The target is the U6 snRNA-associated Sm-like protein LSm3 from Hanseniaspora, and the binder is a nanobody of 126 residues. All structures and outcomes here are unverified predictions from a structural model, not measurements.

Target sequence: MSNNHTLDKKKNDLVPLDTLRLNLDMPVTVKLRDCRELRGTLQAFDNHCNLVLSDCVETVFKINDETDKIEILESNESEMLVVRGDNVLLLTT

Starting nanobody: QVQLVESGGGPVEAGGSLRLSCAASGRTSSIFAMAWFRQAPGKEREFLSVLLLSFGFISIADSVKGRFTMSRDPAKITVYLQMNGLKPEDTAVYYCAAIVGSGTVIRVRKPGNYDWGQGTQVTVSS

Predicted structure:
């Protein structure tokens, strides 16, 4: 059974740091407010729940103006990304 | 609004050691990250190490891991690059760099988001 600790910043002014600690060194999926999704290994976080991810795949989505469907606009690889905590909608393992 | 001043470069014999330092001044409270890069003639700037100030997180490039270490002065925004076991292929201009402010996703191993110092020459002779 995987540990599925989901962060929901909409409901809470504070992000629970213990939940992030449990996911250190684990592959995580991070959904961002600006139509991006990141998959990578959680290397670090700080008191503001900014994240360091390694070996990341970034998927950028768009809404097709003619069909209203969600489409993949691009996919990018990166060795290391830092993600601002206030842009995180959801973190899953 | 951030000034970076490198020091400690110069000639050194192969196998030797050198300690670079970089002092930040100006609006240093806005610095998110400080990093070291180097650039050999005819090559692109190569990432060496980064310190994320709020995290206390340090990452070192695999190519120099075990020989180079990064550290900071706990009292001020000054970072160091300790270089041991130097080889002629380490000859390059070494740059201190900083990220001031930040976007939502930051590629800390790439040069595009950094403000740069002037660089300091390191020349390793055999």
């Amino acid at each position: 059974m995987s540990n599925n600790h989901t962060l929901d910043k909409k409901k809470n002014d504070l992000v629970p740091l213990d939940t992030l600690r449990l996911n250190l060194d684990m592959p995580v999926t991070v959904k961002l407010r600006d139509c991006r999704e990141l998959r990578g290994t959680l290397q670090a976080f700080d008191n503001h729940c900014n994240l360091v991810l390694s070996d990341c795949v970034e998927t950028v989505f768009k809404i097709n103006d003619e069909t209203d469907k969600i489409e993949i606009l691009e996919s990018n690889e990166s060795e290391m990304l830092v993600v601002r905590g206030d842009n995180v909608l959801l973190l899953t393992t | 609004q951030v000034q970076l001043v490198e020091s400690g470069g110069g000639p050194v014999e192969a196998g030797g050691s050198l300690r670079l330092s970089c002092a930040a001044s100006g609006r240093t409270s806005s610095i998110f990250a400080m990093a070291w890069f180097r650039q050999a003639p005819g090559k692109e700037r190569e990432f060496l190490s980064v310190l994320l100030l709020s995290f206390g997180f340090i990452s070192i490039a695999d190519s120099v891991k075990g020989r180079f270490t990064m550290s900071r002065d706990p009292a001020k925004i000054t970072v160091y690059l300790q270089m041991n076991g130097l080889k002629p292929e380490d000859t390059a201009v070494y740059y201190c760099a900083a990220i001031v402010g930040s976007g939502t996703v930051i590629r800390v191993r790439k040069p595009g988001n950094y403000d740069w110092g002037q660089g300091t020459q390191v020349t390793v002779s055999s």

Residues are numbered sequentially along each chain, not by an antibody scheme. The nanobody's CDR3 runs alongside a target strand, making backbone hydrogen bonds to Val82 and Arg84 and salt bridges to Glu58 and Glu79. CDR2 lays two phenylalanines on a neighbouring patch around the target's Ala44 and Val52, and CDR1 touches Val82. Each mutant is built on the baseline, the best design so far, and compared with it. All substitutions are in the binder.

## Mutant 1: L52S + T104E

Problem: Leu52 in CDR2 rests on the target's Val82. Thr104 in CDR3 hydrogen-bonds to the target's Asp34, Arg36 and Arg84 backbone, and touches Asn87. With L52S + T104E, is predicted binding tighter, looser or the same?

Solution: Much looser, and the model cannot place the nanobody reliably. Serine may remove useful hydrophobic surface, or glutamate may be repelled by Asp34, but the effects cannot be separated.

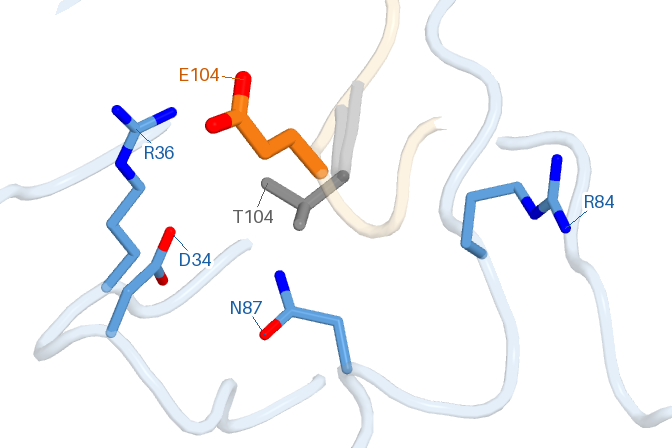
T104E beside Asp34, Arg36, Arg84 and Asn87, with the old side chain gray, the new one orange and target residues blue. Each close-up shows one of several predicted models, with close polar atoms joined by dashes; the description keeps to bonds found in a majority of the models.

## Mutant 2: S54R + S102V

Problem: Ser54 in CDR2 hydrogen-bonds to the target's Asp46, and Ser102 in CDR3 to its Arg84. If I introduce S54R + S102V, does predicted binding go down?

Solution: Yes, it drops sharply, even though Arg54 forms a salt bridge with Asp46 and a hydrogen bond to the target's His48. Val102 only grazes Arg84, and the binder's Thr104 loses its bond to Asp34. Either substitution could be responsible; a new salt bridge evidently guarantees nothing.

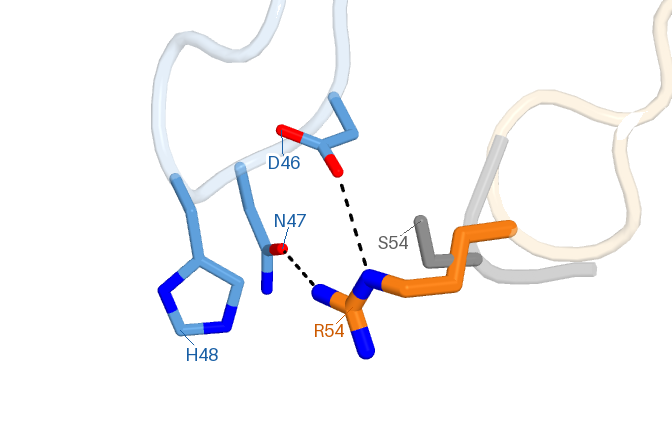
S54R with the target's Asp46, Asn47 and His48.

## Mutant 3: G103P

Problem: Gly103 in CDR3 makes only glancing contact with the target's Arg84. Suppose G103P is introduced. What happens to binding?

Solution: It probably weakens. Proline is no more engaged, and although the binder's Ser102 now leans on Arg84, Thr104 loses its bonds to Asp34 and Arg36, and Phe55 leaves Val82. Proline's rigid ring may exclude a loop shape that glycine allows.

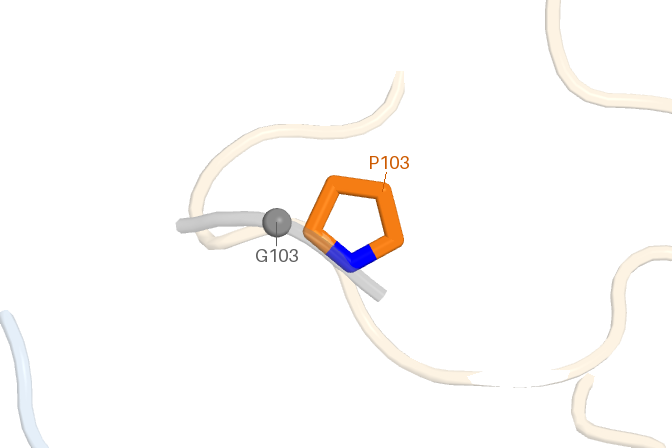
G103P, with no target residue near enough to draw.

## Mutant 4: F57V

Problem: Phe57 in CDR2 covers the target's Gln43, Ala44, Val52 and Met80. Is F57V favourable or unfavourable for predicted binding?

Solution: Unfavourable. Valine merely brushes Ala44 and Met80, and small packing gains elsewhere do not compensate. It is hydrophobic, but apparently too short to span this patch.

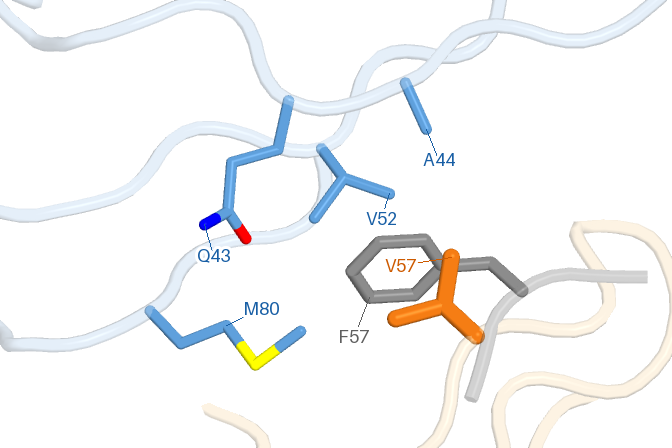
F57V with the target's Gln43, Ala44, Val52 and Met80.

## Mutant 5: F32L + F57G

Problem: Phe32 in CDR1 touches the target's Val82, while Phe57 covers the patch around Ala44. True or false: F32L + F57G is predicted to bind less tightly than the baseline.

Solution: True, by a wide margin, and no dependable binding arrangement emerges. Since shortening Phe57 already hurts, removing its side chain is the likelier cause, though this pair cannot establish that.

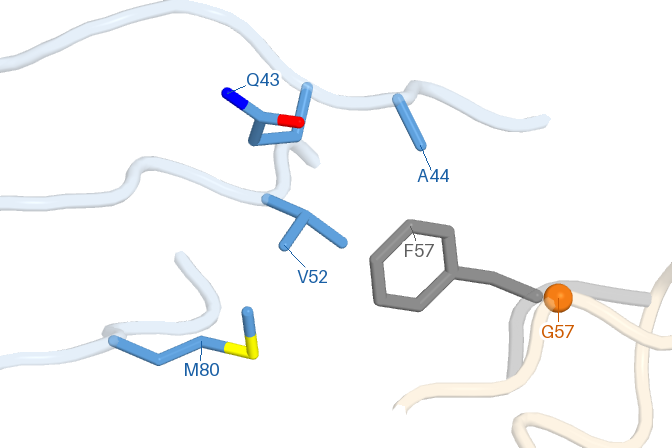
F57G laid onto the earlier design's pose, with the target's Gln43, Ala44, Val52 and Met80.

## Mutant 6: V105S

Problem: Val105 in CDR3 sits against the target's Arg36 and Leu81. Following V105S, how does the binder compare with the baseline?

Solution: It is predicted to bind worse. Serine keeps the contact with Leu81 but loses Arg36. The site probably prefers a nonpolar group that can lie against both leucine and the hydrocarbon stem of arginine.

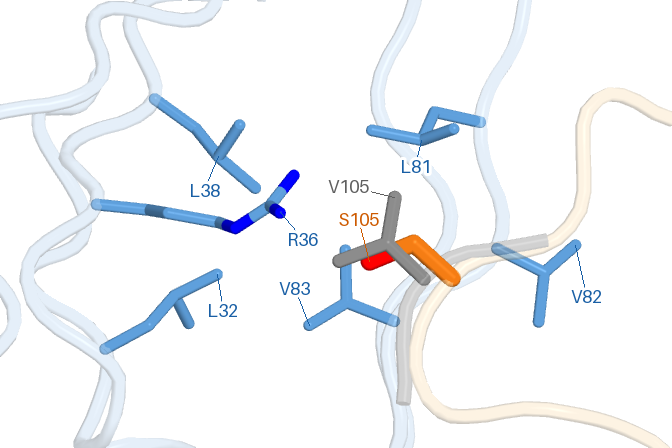
V105S among target residues including Leu32, Arg36, Leu38 and Leu81.

## Mutant 7: F55W

Problem: Phe55 in CDR2 nestles among the target's Ala44, Phe45, Asp46, Asn50, Leu51, Val52 and Val82. Give a verdict on F55W: tighter, looser or the same?

Solution: Looser, the model predicts. Tryptophan retains only Asp46, Asn50 and Val52, and the binder also loses contacts from Ser54 to Asp46, Phe57 to Gln43 and Thr104 to Asp34. The larger ring seems unable to settle as deeply, and may displace its neighbours.

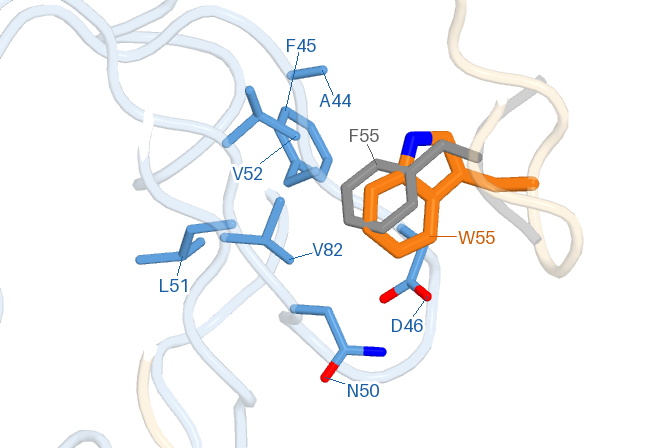
F55W among target residues including Ala44, Phe45, Asp46, Asn50, Val52 and Val82.

## Mutant 8: S59T + I106P

Problem: Ser59 in CDR2 touches the target's Met80, and Ile106 in CDR3 pairs its backbone with that of Val82. Does S59T + I106P lower predicted binding?

Solution: Yes, steeply, leaving the nanobody's placement uncertain. Proline has no backbone NH to donate and could disrupt the pairing with the target strand. That makes it the natural suspect, although S59T is not tested separately.

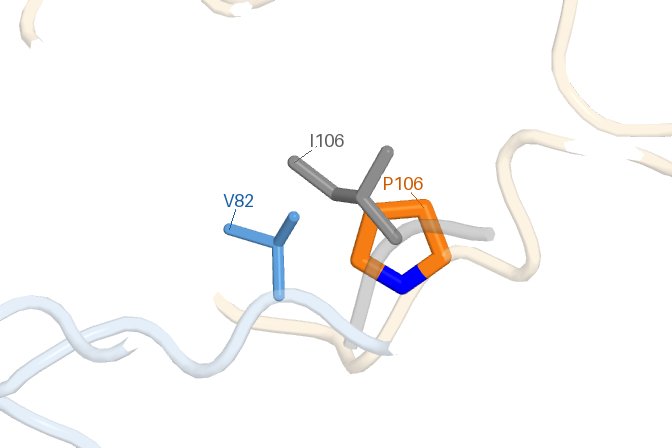
I106P beside the target's Val82.

## Mutant 9: R107L

Problem: Arg107 in CDR3 forms a salt bridge with the target's Glu58 and lies against Leu81. If R107L is introduced, what becomes of binding?

Solution: It likely weakens a great deal. Leucine still touches Leu81, but the salt bridge disappears, as do contacts from the binder's Ser54 to Asp46 and Val108 to Val82. Packing alone seems insufficient here without a positive charge that reaches Glu58.

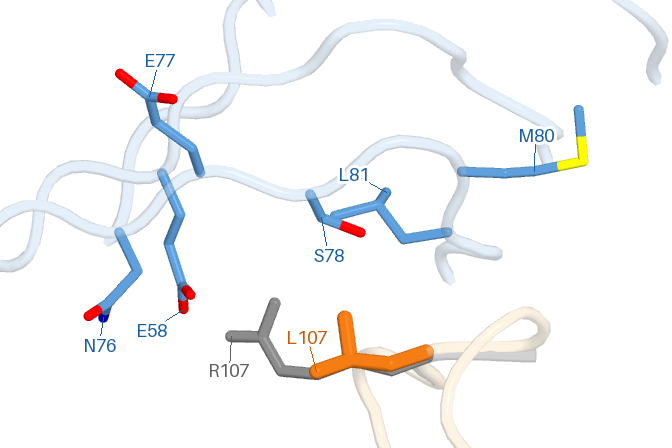
R107L with the target's Glu58, Leu81 and nearby residues including Glu77 and Ser78.

## Mutant 10: S59N

Problem: Ser59 rests against the target's Met80. State whether S59N is favourable or unfavourable for binding.

Solution: Neither; the prediction looks neutral. Asparagine keeps the Met80 contact, and the binder's Arg109 gains packing against Glu79. The position appears to accept either small polar residue, and the baseline keeps serine.

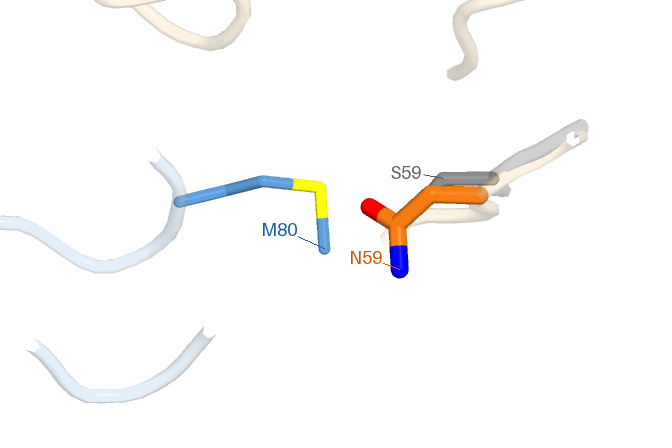
S59N beside the target's Met80.

## Mutant 11: I106T

Problem: Ile106 is hydrogen-bonded, backbone to backbone, to the target's Val82. True or false: the I106T mutant is expected to bind less tightly than the baseline.

Solution: False; it is predicted to bind more tightly, and I106T is carried forward. The backbone bond persists with no new contact, so the contacts do not explain the gain. Threonine may preserve isoleucine's strand-favouring branched shape while exposing less hydrophobic surface.

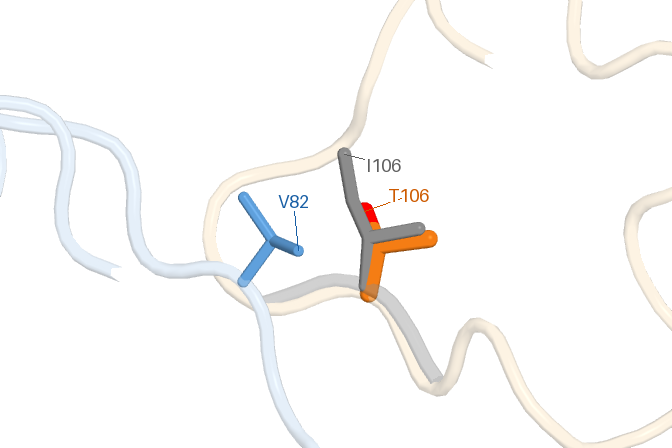
I106T beside the target's Val82.

## Mutant 12: S54F

Problem: Ser54 hydrogen-bonds to the target's Asp46. After S54F, how does predicted binding compare with the baseline's?

Solution: It is worse. Phenylalanine leans on the target's Asn50 but cannot make the hydrogen bond, and the binder's Phe55 loses touch with Val82. Together with the arginine mutant, this suggests that a small polar residue fits best beside Phe55.

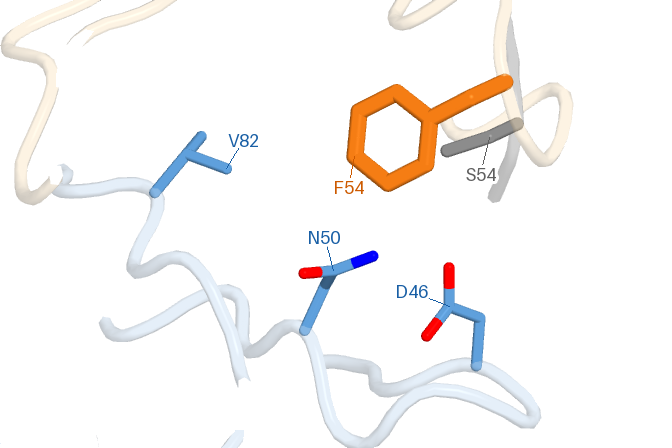
S54F with the target's Asp46, Asn50 and Val82.

## Mutant 13: F57N + S102H

Problem: Phe57 spans the target's Gln43, Ala44, Val52 and Met80, while Ser102 only skims Arg84 in this baseline. Is modelled binding with F57N + S102H tighter, looser or the same?

Solution: Looser. His102 packs against Arg84, but Asn57 keeps only a faint contact with Met80. Loss of the ring is the probable cause, as with valine, though histidine's own effect is unknown.

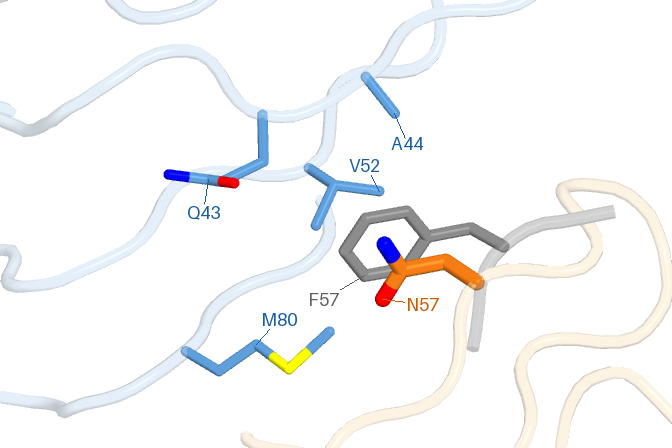
F57N with the target's Gln43, Ala44, Val52 and Met80.

## Mutant 14: F32L + T104A

Problem: Phe32 touches the target's Val82. In this baseline, Thr104 bonds to Arg84 through the backbone and touches Asn87. If I introduce F32L + T104A, does predicted binding go down?

Solution: No, it goes up, and both substitutions join I106T in the baseline. Leu32 and Ala104 keep those contacts, and the binder's Val108 gains a backbone hydrogen bond to the target's Met80. Longer strand pairing may explain the gain, but this mutant alone cannot credit either substitution.

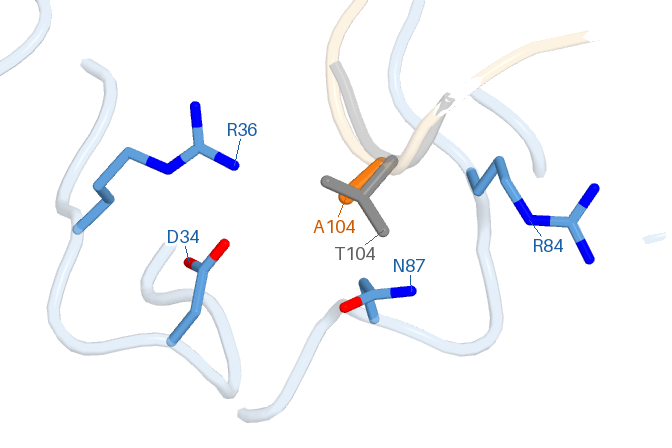
T104A with the target's Asp34, Arg36, Arg84 and Asn87.

## Mutant 15: A104T

Problem: Ala104 holds the backbone bond to the target's Arg84 and touches Asn87. Suppose A104T restores threonine, with Leu32 left in place. What happens to binding?

Solution: Probably little change at all, and alanine stays. Threonine makes the same contacts, so its hydroxyl seems dispensable. This points to F32L as the source of the preceding gain, perhaps because leucine fits more easily beside Val82.

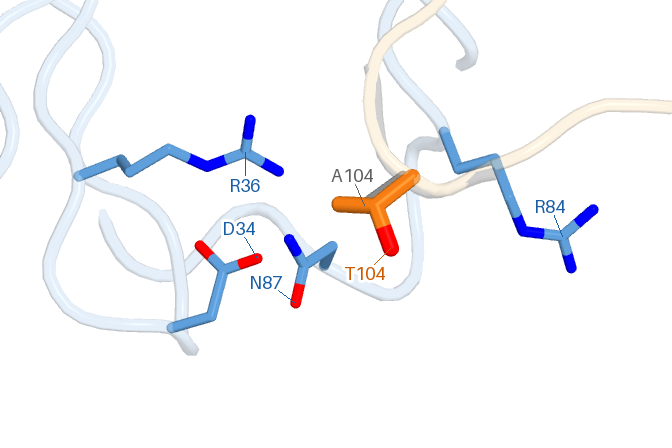
A104T with the target's Asp34, Arg36, Arg84 and Asn87.

## Mutant 16: V105K

Problem: Val105 lies against the target's Arg36 and Leu81. Is V105K favourable or unfavourable for binding?

Solution: Unfavourable, according to the prediction. Lysine forms a salt bridge with the target's Glu58 but brings its positive charge close to Arg36. The binder's Arg107 loses its own bridge to Glu58, and Val108 leaves Val82. Lysine seems to displace an existing ion pair while sacrificing valine's nonpolar fit.

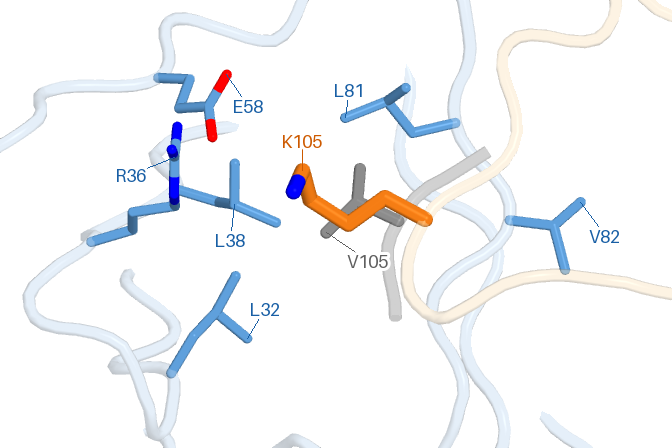
V105K among target residues including Arg36, Glu58 and Leu81.

## Mutant 17: L32Y + A104Y

Problem: Leu32 touches the target's Val82, and Ala104 meets its Arg84 and Asn87. True or false: L32Y + A104Y binds less tightly than the baseline in the model.

Solution: True, predicted binding falls. Both tyrosines keep the old contacts, and Tyr104 adds packing on Arg84. However, the binder loses contacts from Leu52 to the target's Val52, Ser54 to Asp46 and Val108 to the Met80 backbone. Either bulky ring might shift the loops.

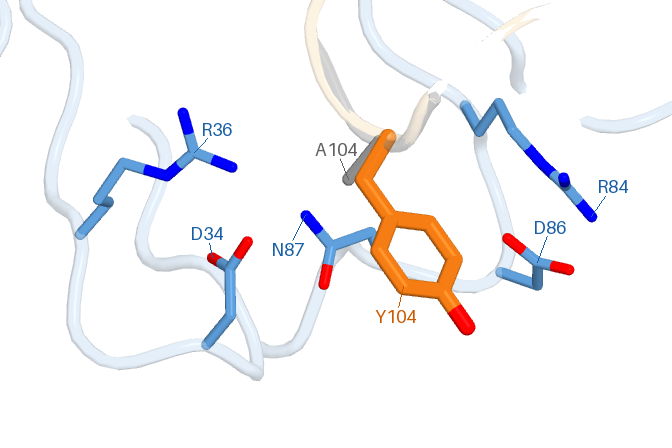
A104Y with the target's Asp34, Arg36, Arg84, Asp86 and Asn87.

## Mutant 18: S102A

Problem: Ser102 is scarcely in contact with the target's Arg84. Following S102A, how does the binder compare with the baseline?

Solution: It is predicted to bind comparably, and serine is retained. Alanine is just as loosely associated with Arg84, suggesting that the hydroxyl contributes little in this baseline.

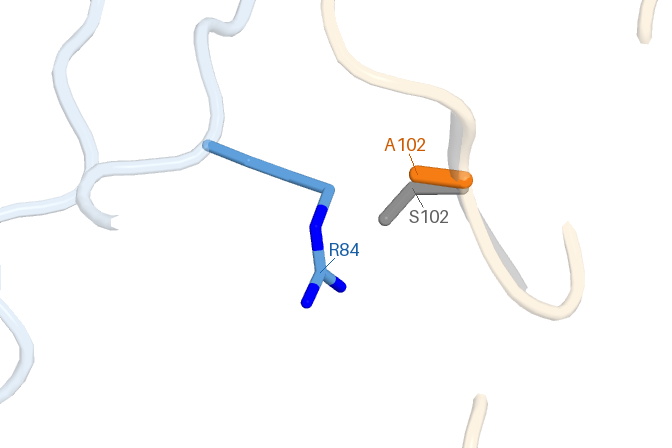
S102A beside the target's Arg84.

## Mutant 19: A104Y + V105S

Problem: Ala104 meets the target's Arg84 and Asn87, and Val105 its Arg36 and Leu81. What is the verdict on A104Y + V105S: tighter, looser or the same?

Solution: Looser, by prediction. Tyr104 keeps alanine's contacts and packs on Arg84, but Ser105 loses Arg36, and the binder's Arg107 loses its bridge to Glu58. V105S alone is unfavourable in the starting design and could explain this result, so tyrosine's share remains unclear.

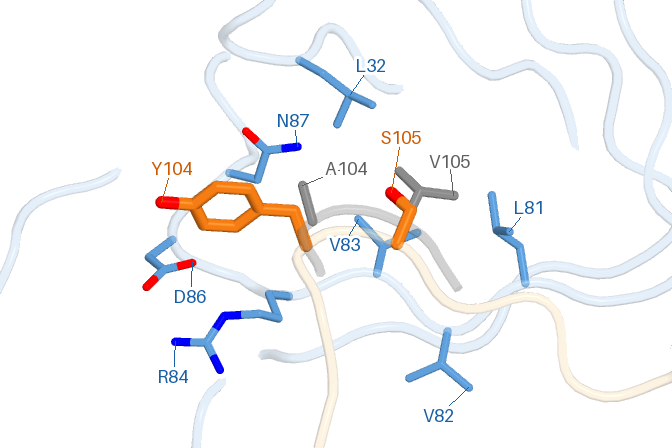
A104Y + V105S with target residues including Leu81, Val82, Arg84 and Asn87.

## What the predictions favour

The best design carries F32L + T104A + I106T. It is predicted to bind far better than the starting nanobody, with a confidently modelled interface.

Final nanobody: QVQLVESGGGPVEAGGSLRLSCAASGRTSSILAMAWFRQAPGKEREFLSVLLLSFGFISIADSVKGRFTMSRDPAKITVYLQMNGLKPEDTAVYYCAAIVGSGAVTRVRKPGNYDWGQGTQVTVSS

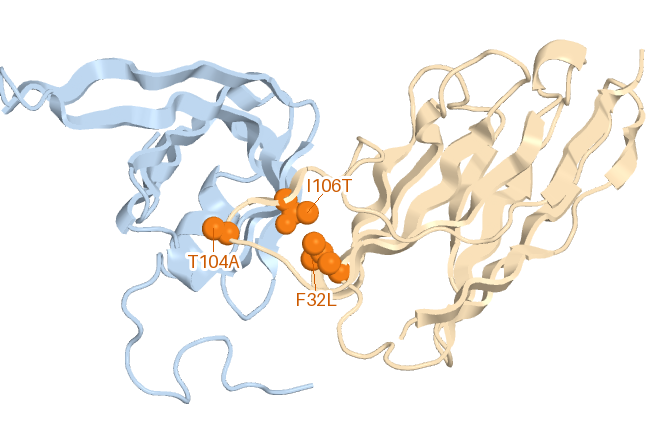
The final complex, with the target pale blue, the binder pale orange and the side chains that differ from the start as orange spheres.

The predictions favour a CDR3 whose backbone pairs with the target strand: binder positions 104, 106 and 108 bond to Arg84, Val82 and Met80, respectively. Alanine or threonine serves at 104, and threonine is preferred to isoleucine at 106. Between them, nonpolar Val105 lies against the target's Arg36 and Leu81, while Arg107 supplies the positive charge for Glu58 and also hydrogen-bonds to Ser78 and the Glu77 backbone.

In CDR2, the model favours phenylalanine at both 55 and 57 to cover the target's patch around Ala44 and Val52, and a small hydrogen-bonding serine at 54 for Asp46. Leucine at binder position 32 appears to suit Val82, as does the retained Leu52. Positions 59 and 102 tolerate the conservative changes tried alone.

The predictions argue against shrinking Phe57, enlarging Phe55 or Ser54, putting a polar or charged residue at 105, and removing the charge at 107. Proline at 103, and probably at 106, is also best avoided. An added salt bridge or aromatic contact is not expected to pay when it comes at the cost of these existing interactions.